Interviewer: A tryptophan sits just before a cysteine in a loop of our target, a thiol reductase thioredoxin from Pseudonocardiaceae.

The target reads: MYARVGPVGAWSGVVRCPRCRRRNRVPGAGTGVPVCGTCRHVLPWITAAGDDDFAAVADQATLPVIVGLWAPWCGLSWAARMVLERAALARPGQVKLVEVDVAVAPRQVQRFAVRMVPTLLVLRSGRPVARRHGVLSAPESRHWLDETVGPEPRR

The starting minibinder reads: MRKLTEEEKEEIIEEYLEEAKEQKKKAKKQLKELKKTNPEIYEKFSKFADFDPESGKKMLKIILDSLDED

Backbone model:
Amino acid sequence: MYARVGPVGAWSGVVRCPRCRRRNRVPGAGTGVPVCGTCRHVLPWITAAGDDDFAAVADQATLPVIVGLWAPWCGLSWAARMVLERAALARPGQVKLVEVDVAVAPRQVQRFAVRMVPTLLVLRSGRPVARRHGVLSAPESRHWLDETVGPEPRR
Amino acid sequence: MRKLTEEEKEEIIEEYLEEAKEQKKKAKKQLKELKKTNPEIYEKFSKFADFDPESGKKMLKIILDSLDED
């Protein structure tokens, strides 16, 4: 099922369980991985962060974190979001996607020396281990994620 | 995830184009306010403004077609 792409920063906190399809709210922060309240299947983890909560949401995460830095006025940022959201949906329990609007995250922009949007980072324990700029196609994103965080779970 | 038909892809693109009209208005307003409230971020990222939905449409079609390679 194609996930609907929304505006930058319009995160709902709700994902569908890949096994039973029930809607579940996932938290912004926390250790471990979220599981479906009904069938206990591992859930995809997509959330947003700004300067006030980035440490809790991204730096303290136990999963590898993909940070997507976007701007609401950038059309390429919309395309990049769609690709990465789909990639994260395909990797429940393997990654956490954290979407960051540069307009509300100047400290993270400075910290990671972000100079353009879209920008993609992979963090492990708060340390950047990979960086890409621009929009990746679905195969390019899959390849990059396979190299940086690991392959998709088998179907 | 099953492959999308060409009709389903076109429907997704139409929904994107309709949402892009609304988002263009919001993004222009956000950018104007950003110039006042955080000029450093404005100077750094305003140059990436792209309100042409055709650019997003082309990229979305490429992305949707790439799902068939799975």

How do they meet?

Designer: The binder surrounds that tryptophan, Trp73, and lays its third helix against the target's Met82 and Val83. Every structure and outcome here is computed, with no binding measured. Mutations are always in the binder, and each variant builds on the incumbent, the best design so far.

Interviewer: What do Ile12→Asn, Lys44→Met and Phe48→Leu do?

Designer: Ile12 has no stable partner, Lys44 grazes target Arg115, and Phe48 rests on target Cys74, Met116 and Val117. The variant ranks lower, with no reliable pose to explain why.

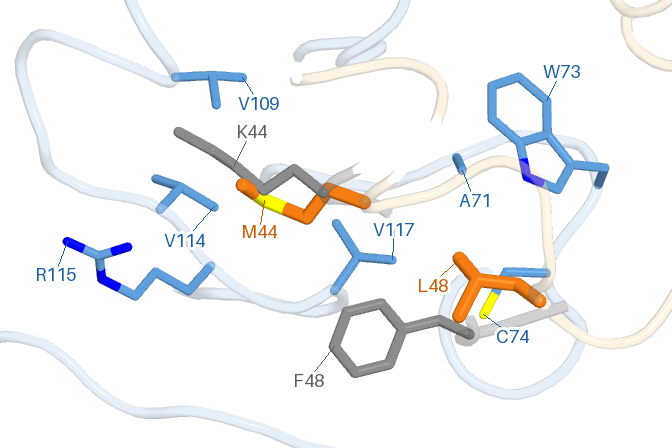
Phe48→Leu and Lys44→Met appear near target Cys74 and Arg115, with old side chains gray, new ones orange and target residues blue. Each close-up shows one of several predicted models, with close polar atoms joined by dashes; the text goes by what most predictions agree on, which may be fewer bonds.

Interviewer: And Ile12→Met with Phe45→Leu?

Designer: Unlike Ile12, Phe45 is well engaged, nestling among target Val102, Val109 and Val114 through Val117. This ranks far lower. No dependable pose emerges; leucine may be too small for that greasy patch.

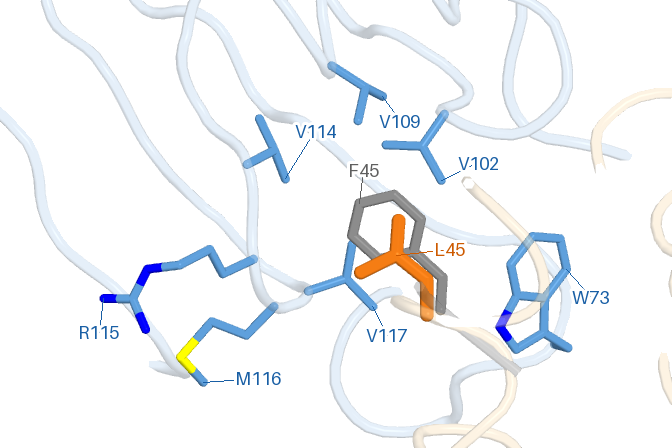
Phe45→Leu is shown with target Val102, Val109 and Val117.

Interviewer: What about Leu60→Met, Ile63→Leu and Leu67→Glu in the third helix?

Designer: The originals touch target Met82, Val83 and Arg86, respectively. The variant ranks far higher and becomes the incumbent. Met60 adds target Trp78 and Ala79, Leu63 reaches as far as target Val135 and Ser137, and Glu67 forms a salt bridge with Arg86. Broader packing and charge pairing could both contribute.

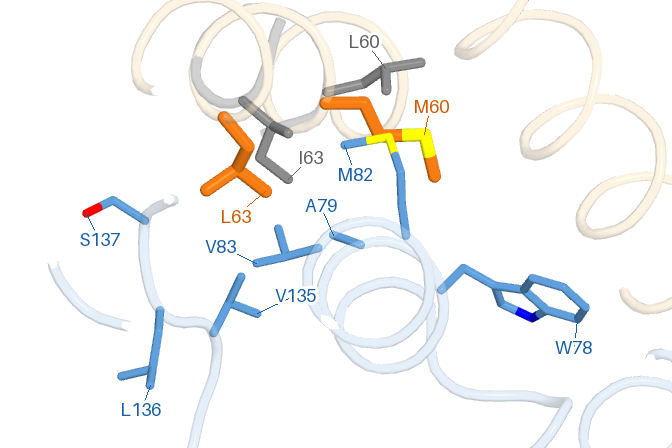
Ile63→Leu and Leu60→Met face target Trp78, Met82 and Val83.

Interviewer: How do Ala20→Met, Lys44→Phe and Phe45→Val fare?

Designer: Ala20 touches target Trp78, while Lys44 skirts the valine patch that Phe45 fills. The set is predicted to be very damaging. Phe44 takes over much of the patch and Val45 sits toward target Trp73, so a neighboring ring apparently cannot compensate, though Met20 may share the blame.

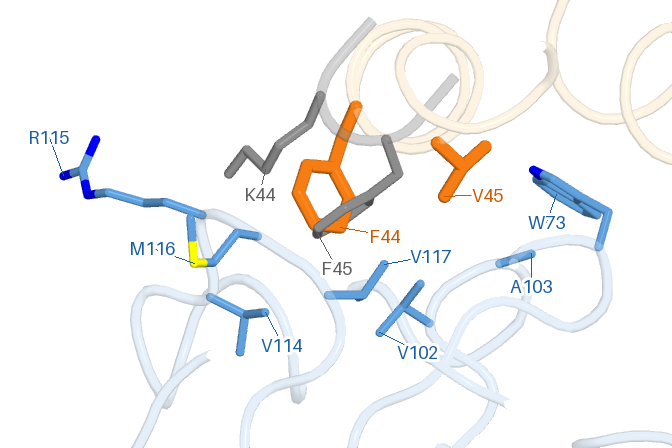
Phe45→Val and Lys44→Phe lie beside target Trp73, Val102 and Met116.

Interviewer: Take Arg2→Ala, Leu34→Ala and Asn38→Ser.

Designer: Arg2 and Asn38 only brush the target, whereas Leu34 leans on its Trp73 and Ala103. The result ranks far lower. Ala34 scarcely reaches Ala103, suggesting that lost hydrophobic cover is the cost.

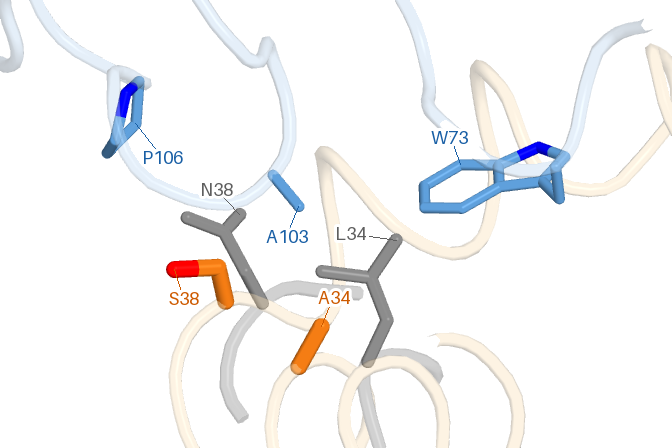
Leu34→Ala and Asn38→Ser appear with target Trp73, Ala103 and Pro106.

Interviewer: And Phe45→Ile with Met60→Leu?

Designer: Phe45 occupies the valine patch, and Met60 spans target Trp78, Ala79 and Met82. Replacing both is predicted to be severely damaging. The pose is uncertain, so contacts cannot explain it.

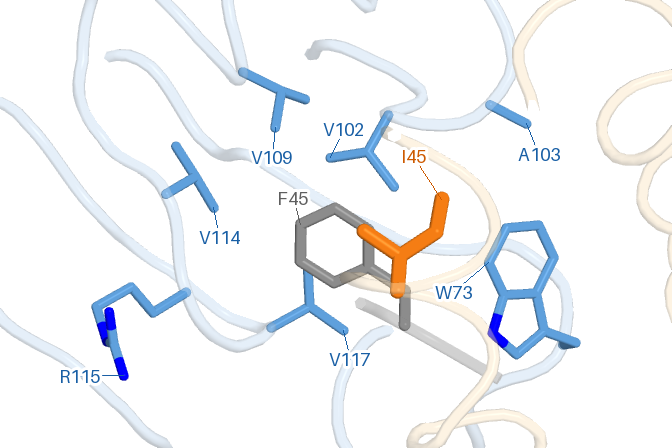
Phe45→Ile is drawn among target Val102, Val109 and Val114.

Interviewer: What happens with Met1→Glu, Tyr16→Trp and Leu63→Phe?

Designer: Met1 touches target Leu89 and Ala90, Tyr16 hydrogen-bonds to target Glu85, and Leu63 sits against target Val83. This ranks far lower. Glu1 disengages, Trp16 bonds to target Tyr2 instead, and Phe63 loses target Ala79 and Val135. The larger rings may fit poorly.

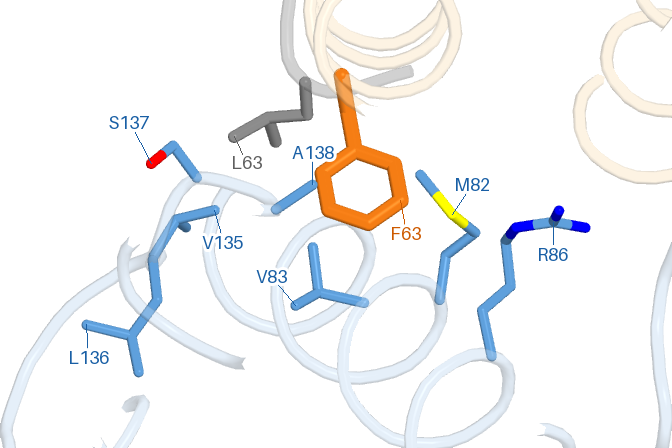
Leu63→Phe is shown against target Met82, Val83 and Val135.

Interviewer: What of Met1→Leu, Leu4→Glu and Asp50→Tyr?

Designer: Met1 lies on target Leu89, Leu4 on target Arg86, and Asp50 skims the Trp73 loop. The combination ranks far lower. Glu4 gains a salt bridge to Arg86, but Leu1 loses contact and Tyr50 adds little. An extra charge pair seems insufficient.

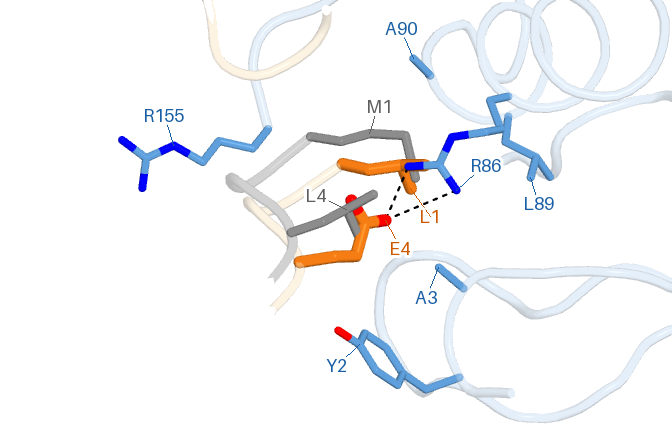
Met1→Leu and Leu4→Glu appear near target Arg86, Leu89 and Ala90.

Interviewer: And Lys24→Ile with Asp50→Asn?

Designer: Lys24 has no lasting contact, and Asp50 only skims that loop. The pair is predicted to be advantageous and joins the incumbent. Ile24 packs against target Trp73, and Asn50 makes a backbone-to-backbone hydrogen bond with target Gly75. Either might steady the binder on the loop.

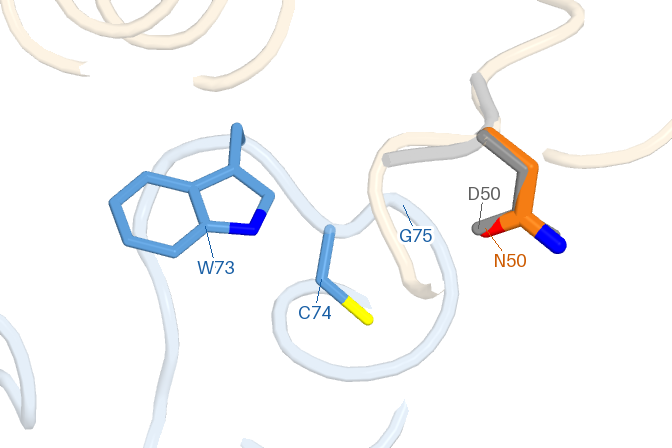
Asp50→Asn sits beside target Trp73, Cys74 and Gly75.

Interviewer: How about Tyr16→Lys, Ile24→Phe and Phe48→Tyr?

Designer: Tyr16 contacts target Arg4, Arg81, Met82 and Glu85; Ile24 meets Trp73; Phe48 covers target Cys74, Met116 and Val117. The variant ranks far lower. Lys16 pairs with Glu85 but loses both arginines, Phe24 keeps Trp73, and Tyr48 loses Met116. Thinner packing is a plausible cause.

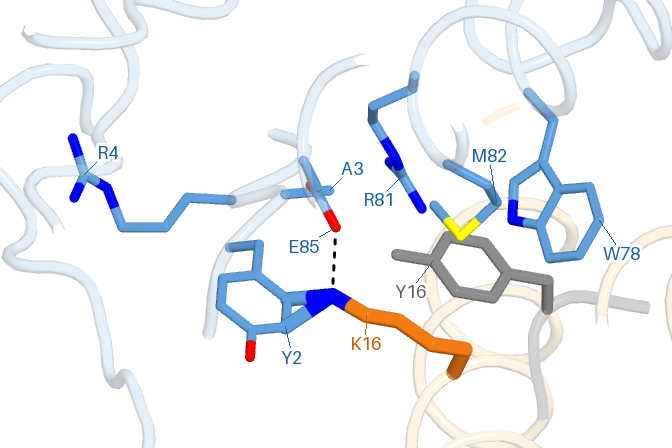
Tyr16→Lys is drawn with target Arg4, Arg81, Met82 and Glu85.

Interviewer: Consider Ala27→Ile, Lys44→Ser and Phe45→Leu.

Designer: Ala27 touches target Pro72 and Trp73, while Lys44 borders Phe45's patch. These are predicted to be strongly damaging. Leu45 covers less of the patch, and binder Ile24 and Leu34 lose Trp73, so the whole region probably loosens.

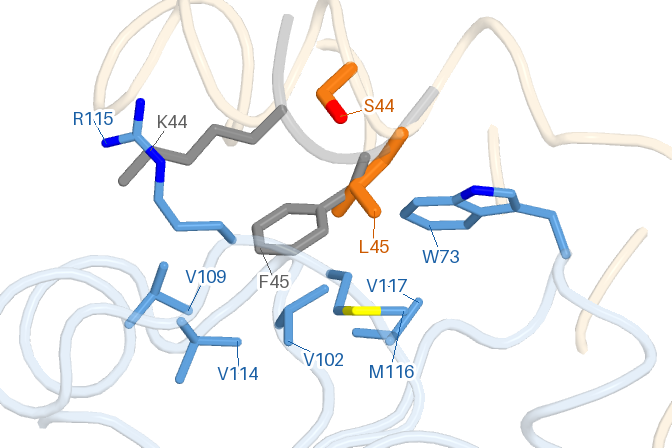
Phe45→Leu and Lys44→Ser face target Trp73, Val102 and Arg115.

Interviewer: Where do Tyr16→Trp, Glu19→Asn and Leu31→Ala land?

Designer: Tyr16 bonds to target Glu85, Glu19 touches target Arg4 and Trp78, and Leu31 meets Trp73. They rank far lower. Trp16 packs without that hydrogen bond, and the two shorter side chains largely withdraw; any of these losses could matter.

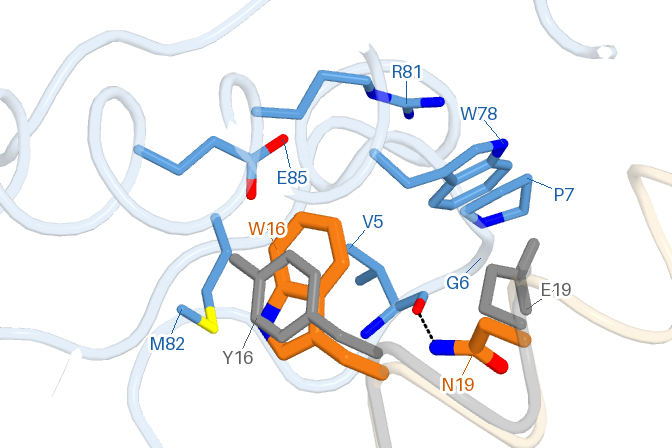
Tyr16→Trp and Glu19→Asn appear with target Trp78, Arg81 and Glu85.

Interviewer: And Met1→Ile, Phe45→Tyr and Glu67→Asp?

Designer: Met1 is free in this incumbent, Phe45 fills its patch, and Glu67 pairs with target Arg86. This also ranks far lower. Tyr45 hydrogen-bonds to target Val114's backbone but packs less widely, and Asp67 switches to target Arg142. The hydroxyl may suit the patch poorly, or aspartate may be too short.

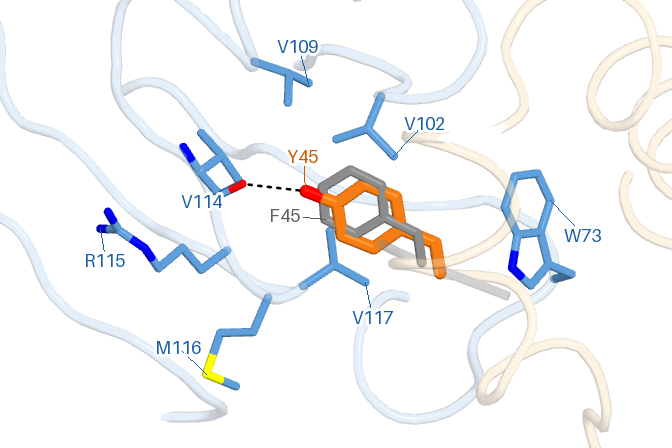
Phe45→Tyr is shown among target Val102, Val114 and Met116.

Interviewer: What comes of Glu15→Trp, Leu63→Met and Asp70→Trp?

Designer: Glu15 touches target Arg4, Leu63 packs around target Met82 and Val83, and Asp70 pairs with target Arg142. The set is predicted to be damaging. Both tryptophans add contacts, but the salt bridge goes and Met63 loses target Ala79 and Met82, perhaps outweighing those gains.

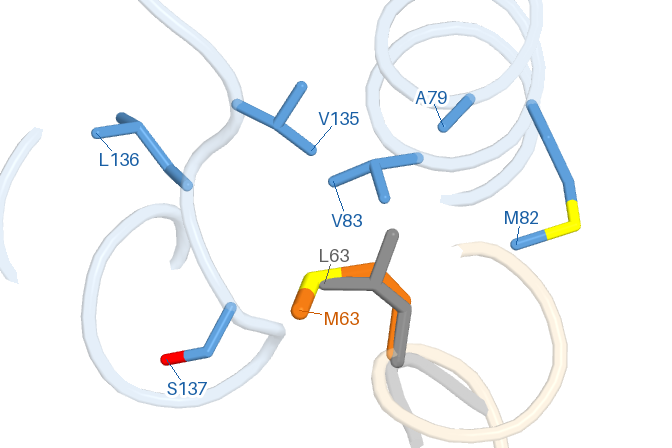
Leu63→Met lies near target Met82, Val83 and Val135.

Interviewer: What about Phe48→Tyr with Gly56→Leu?

Designer: Phe48 rests on target Cys74, Met116 and Val117, while Gly56 has no stable partner. This ranks higher and becomes the incumbent. Tyr48 keeps those contacts, and Leu56 reaches target Gly75 and Ala79, although binder Asn50 loses its backbone bond. Leucine plausibly fills a gap, but neither mutation is seen alone.

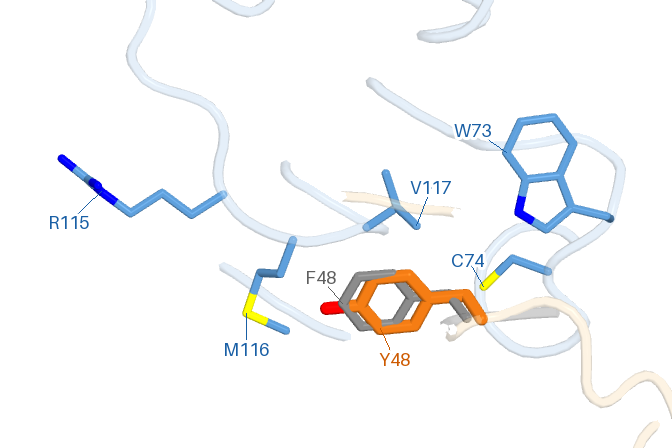
Phe48→Tyr is drawn against target Cys74, Met116 and Val117.

Interviewer: And Glu15→Met with Leu64→Phe?

Designer: Glu15 touches target Arg4, and Leu64 touches target Met82 and Arg86. The pair ranks lower. Met15 disengages while Phe64 finds no new partners, so removing an acid near Arg4 may be the cost.

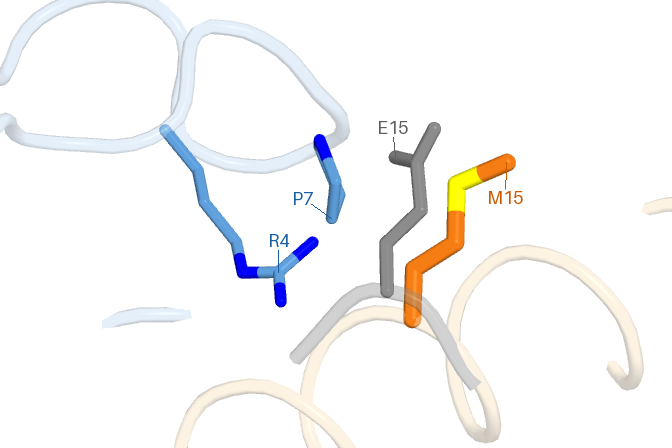
Glu15→Met appears near target Arg4 and Pro7.

Interviewer: How do Tyr16→Phe and Glu67→Leu compare?

Designer: Tyr16 hydrogen-bonds to target Glu85, and Glu67 pairs with target Arg86. The change is predicted to be highly damaging. Phe16 moves to target Trp78, and Leu67 keeps its neighbors without the salt bridge. Losing those polar links is the likely reason.

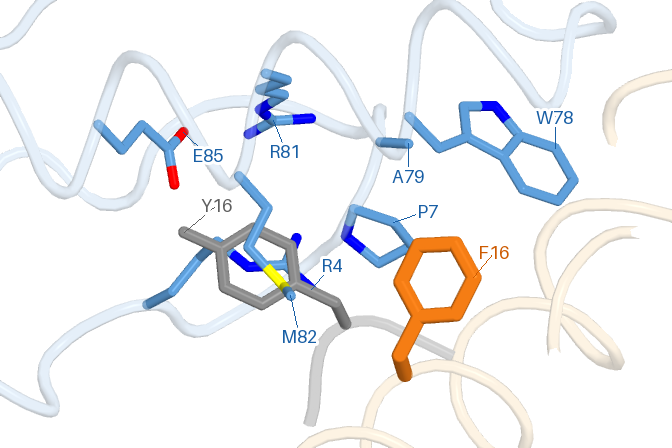
Tyr16→Phe is shown with target Trp78, Met82 and Glu85.

Interviewer: Which design leads overall?

Designer: The one carrying Lys24→Ile, Phe48→Tyr, Asp50→Asn, Gly56→Leu, Leu60→Met, Ile63→Leu and Leu67→Glu. It ranks far higher than the start, with a confidently predicted interface.

Its sequence is: MRKLTEEEKEEIIEEYLEEAKEQIKKAKKQLKELKKTNPEIYEKFSKYANFDPESLKKMMKILLDSEDED

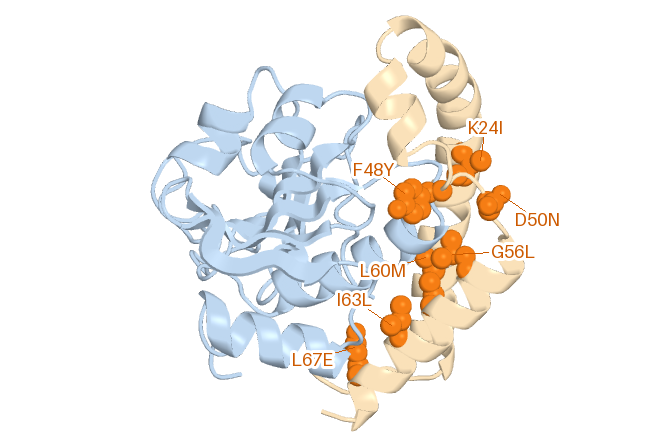
The final complex shows the target in pale blue and the binder in pale orange, with side chains that differ from the start as orange spheres.

Interviewer: So what does this target want from a binder?

Designer: The predictions favor phenylalanine at binder position 45 on the valine patch, an aromatic ring at 48, and aliphatic side chains at 24, 31 and 34 around target Trp73. Along the binder's third helix, they favor nonpolar Leu56, Met60 and Leu63. Two polar links complete the interface: binder Tyr16 to target Glu85, and binder Glu67 to target Arg86.

They disfavor replacing Phe45 or Tyr16, trimming Leu31 or Leu34, and shortening or neutralizing Glu67. Because the mutations come in groups, each preference for a single position remains an inference.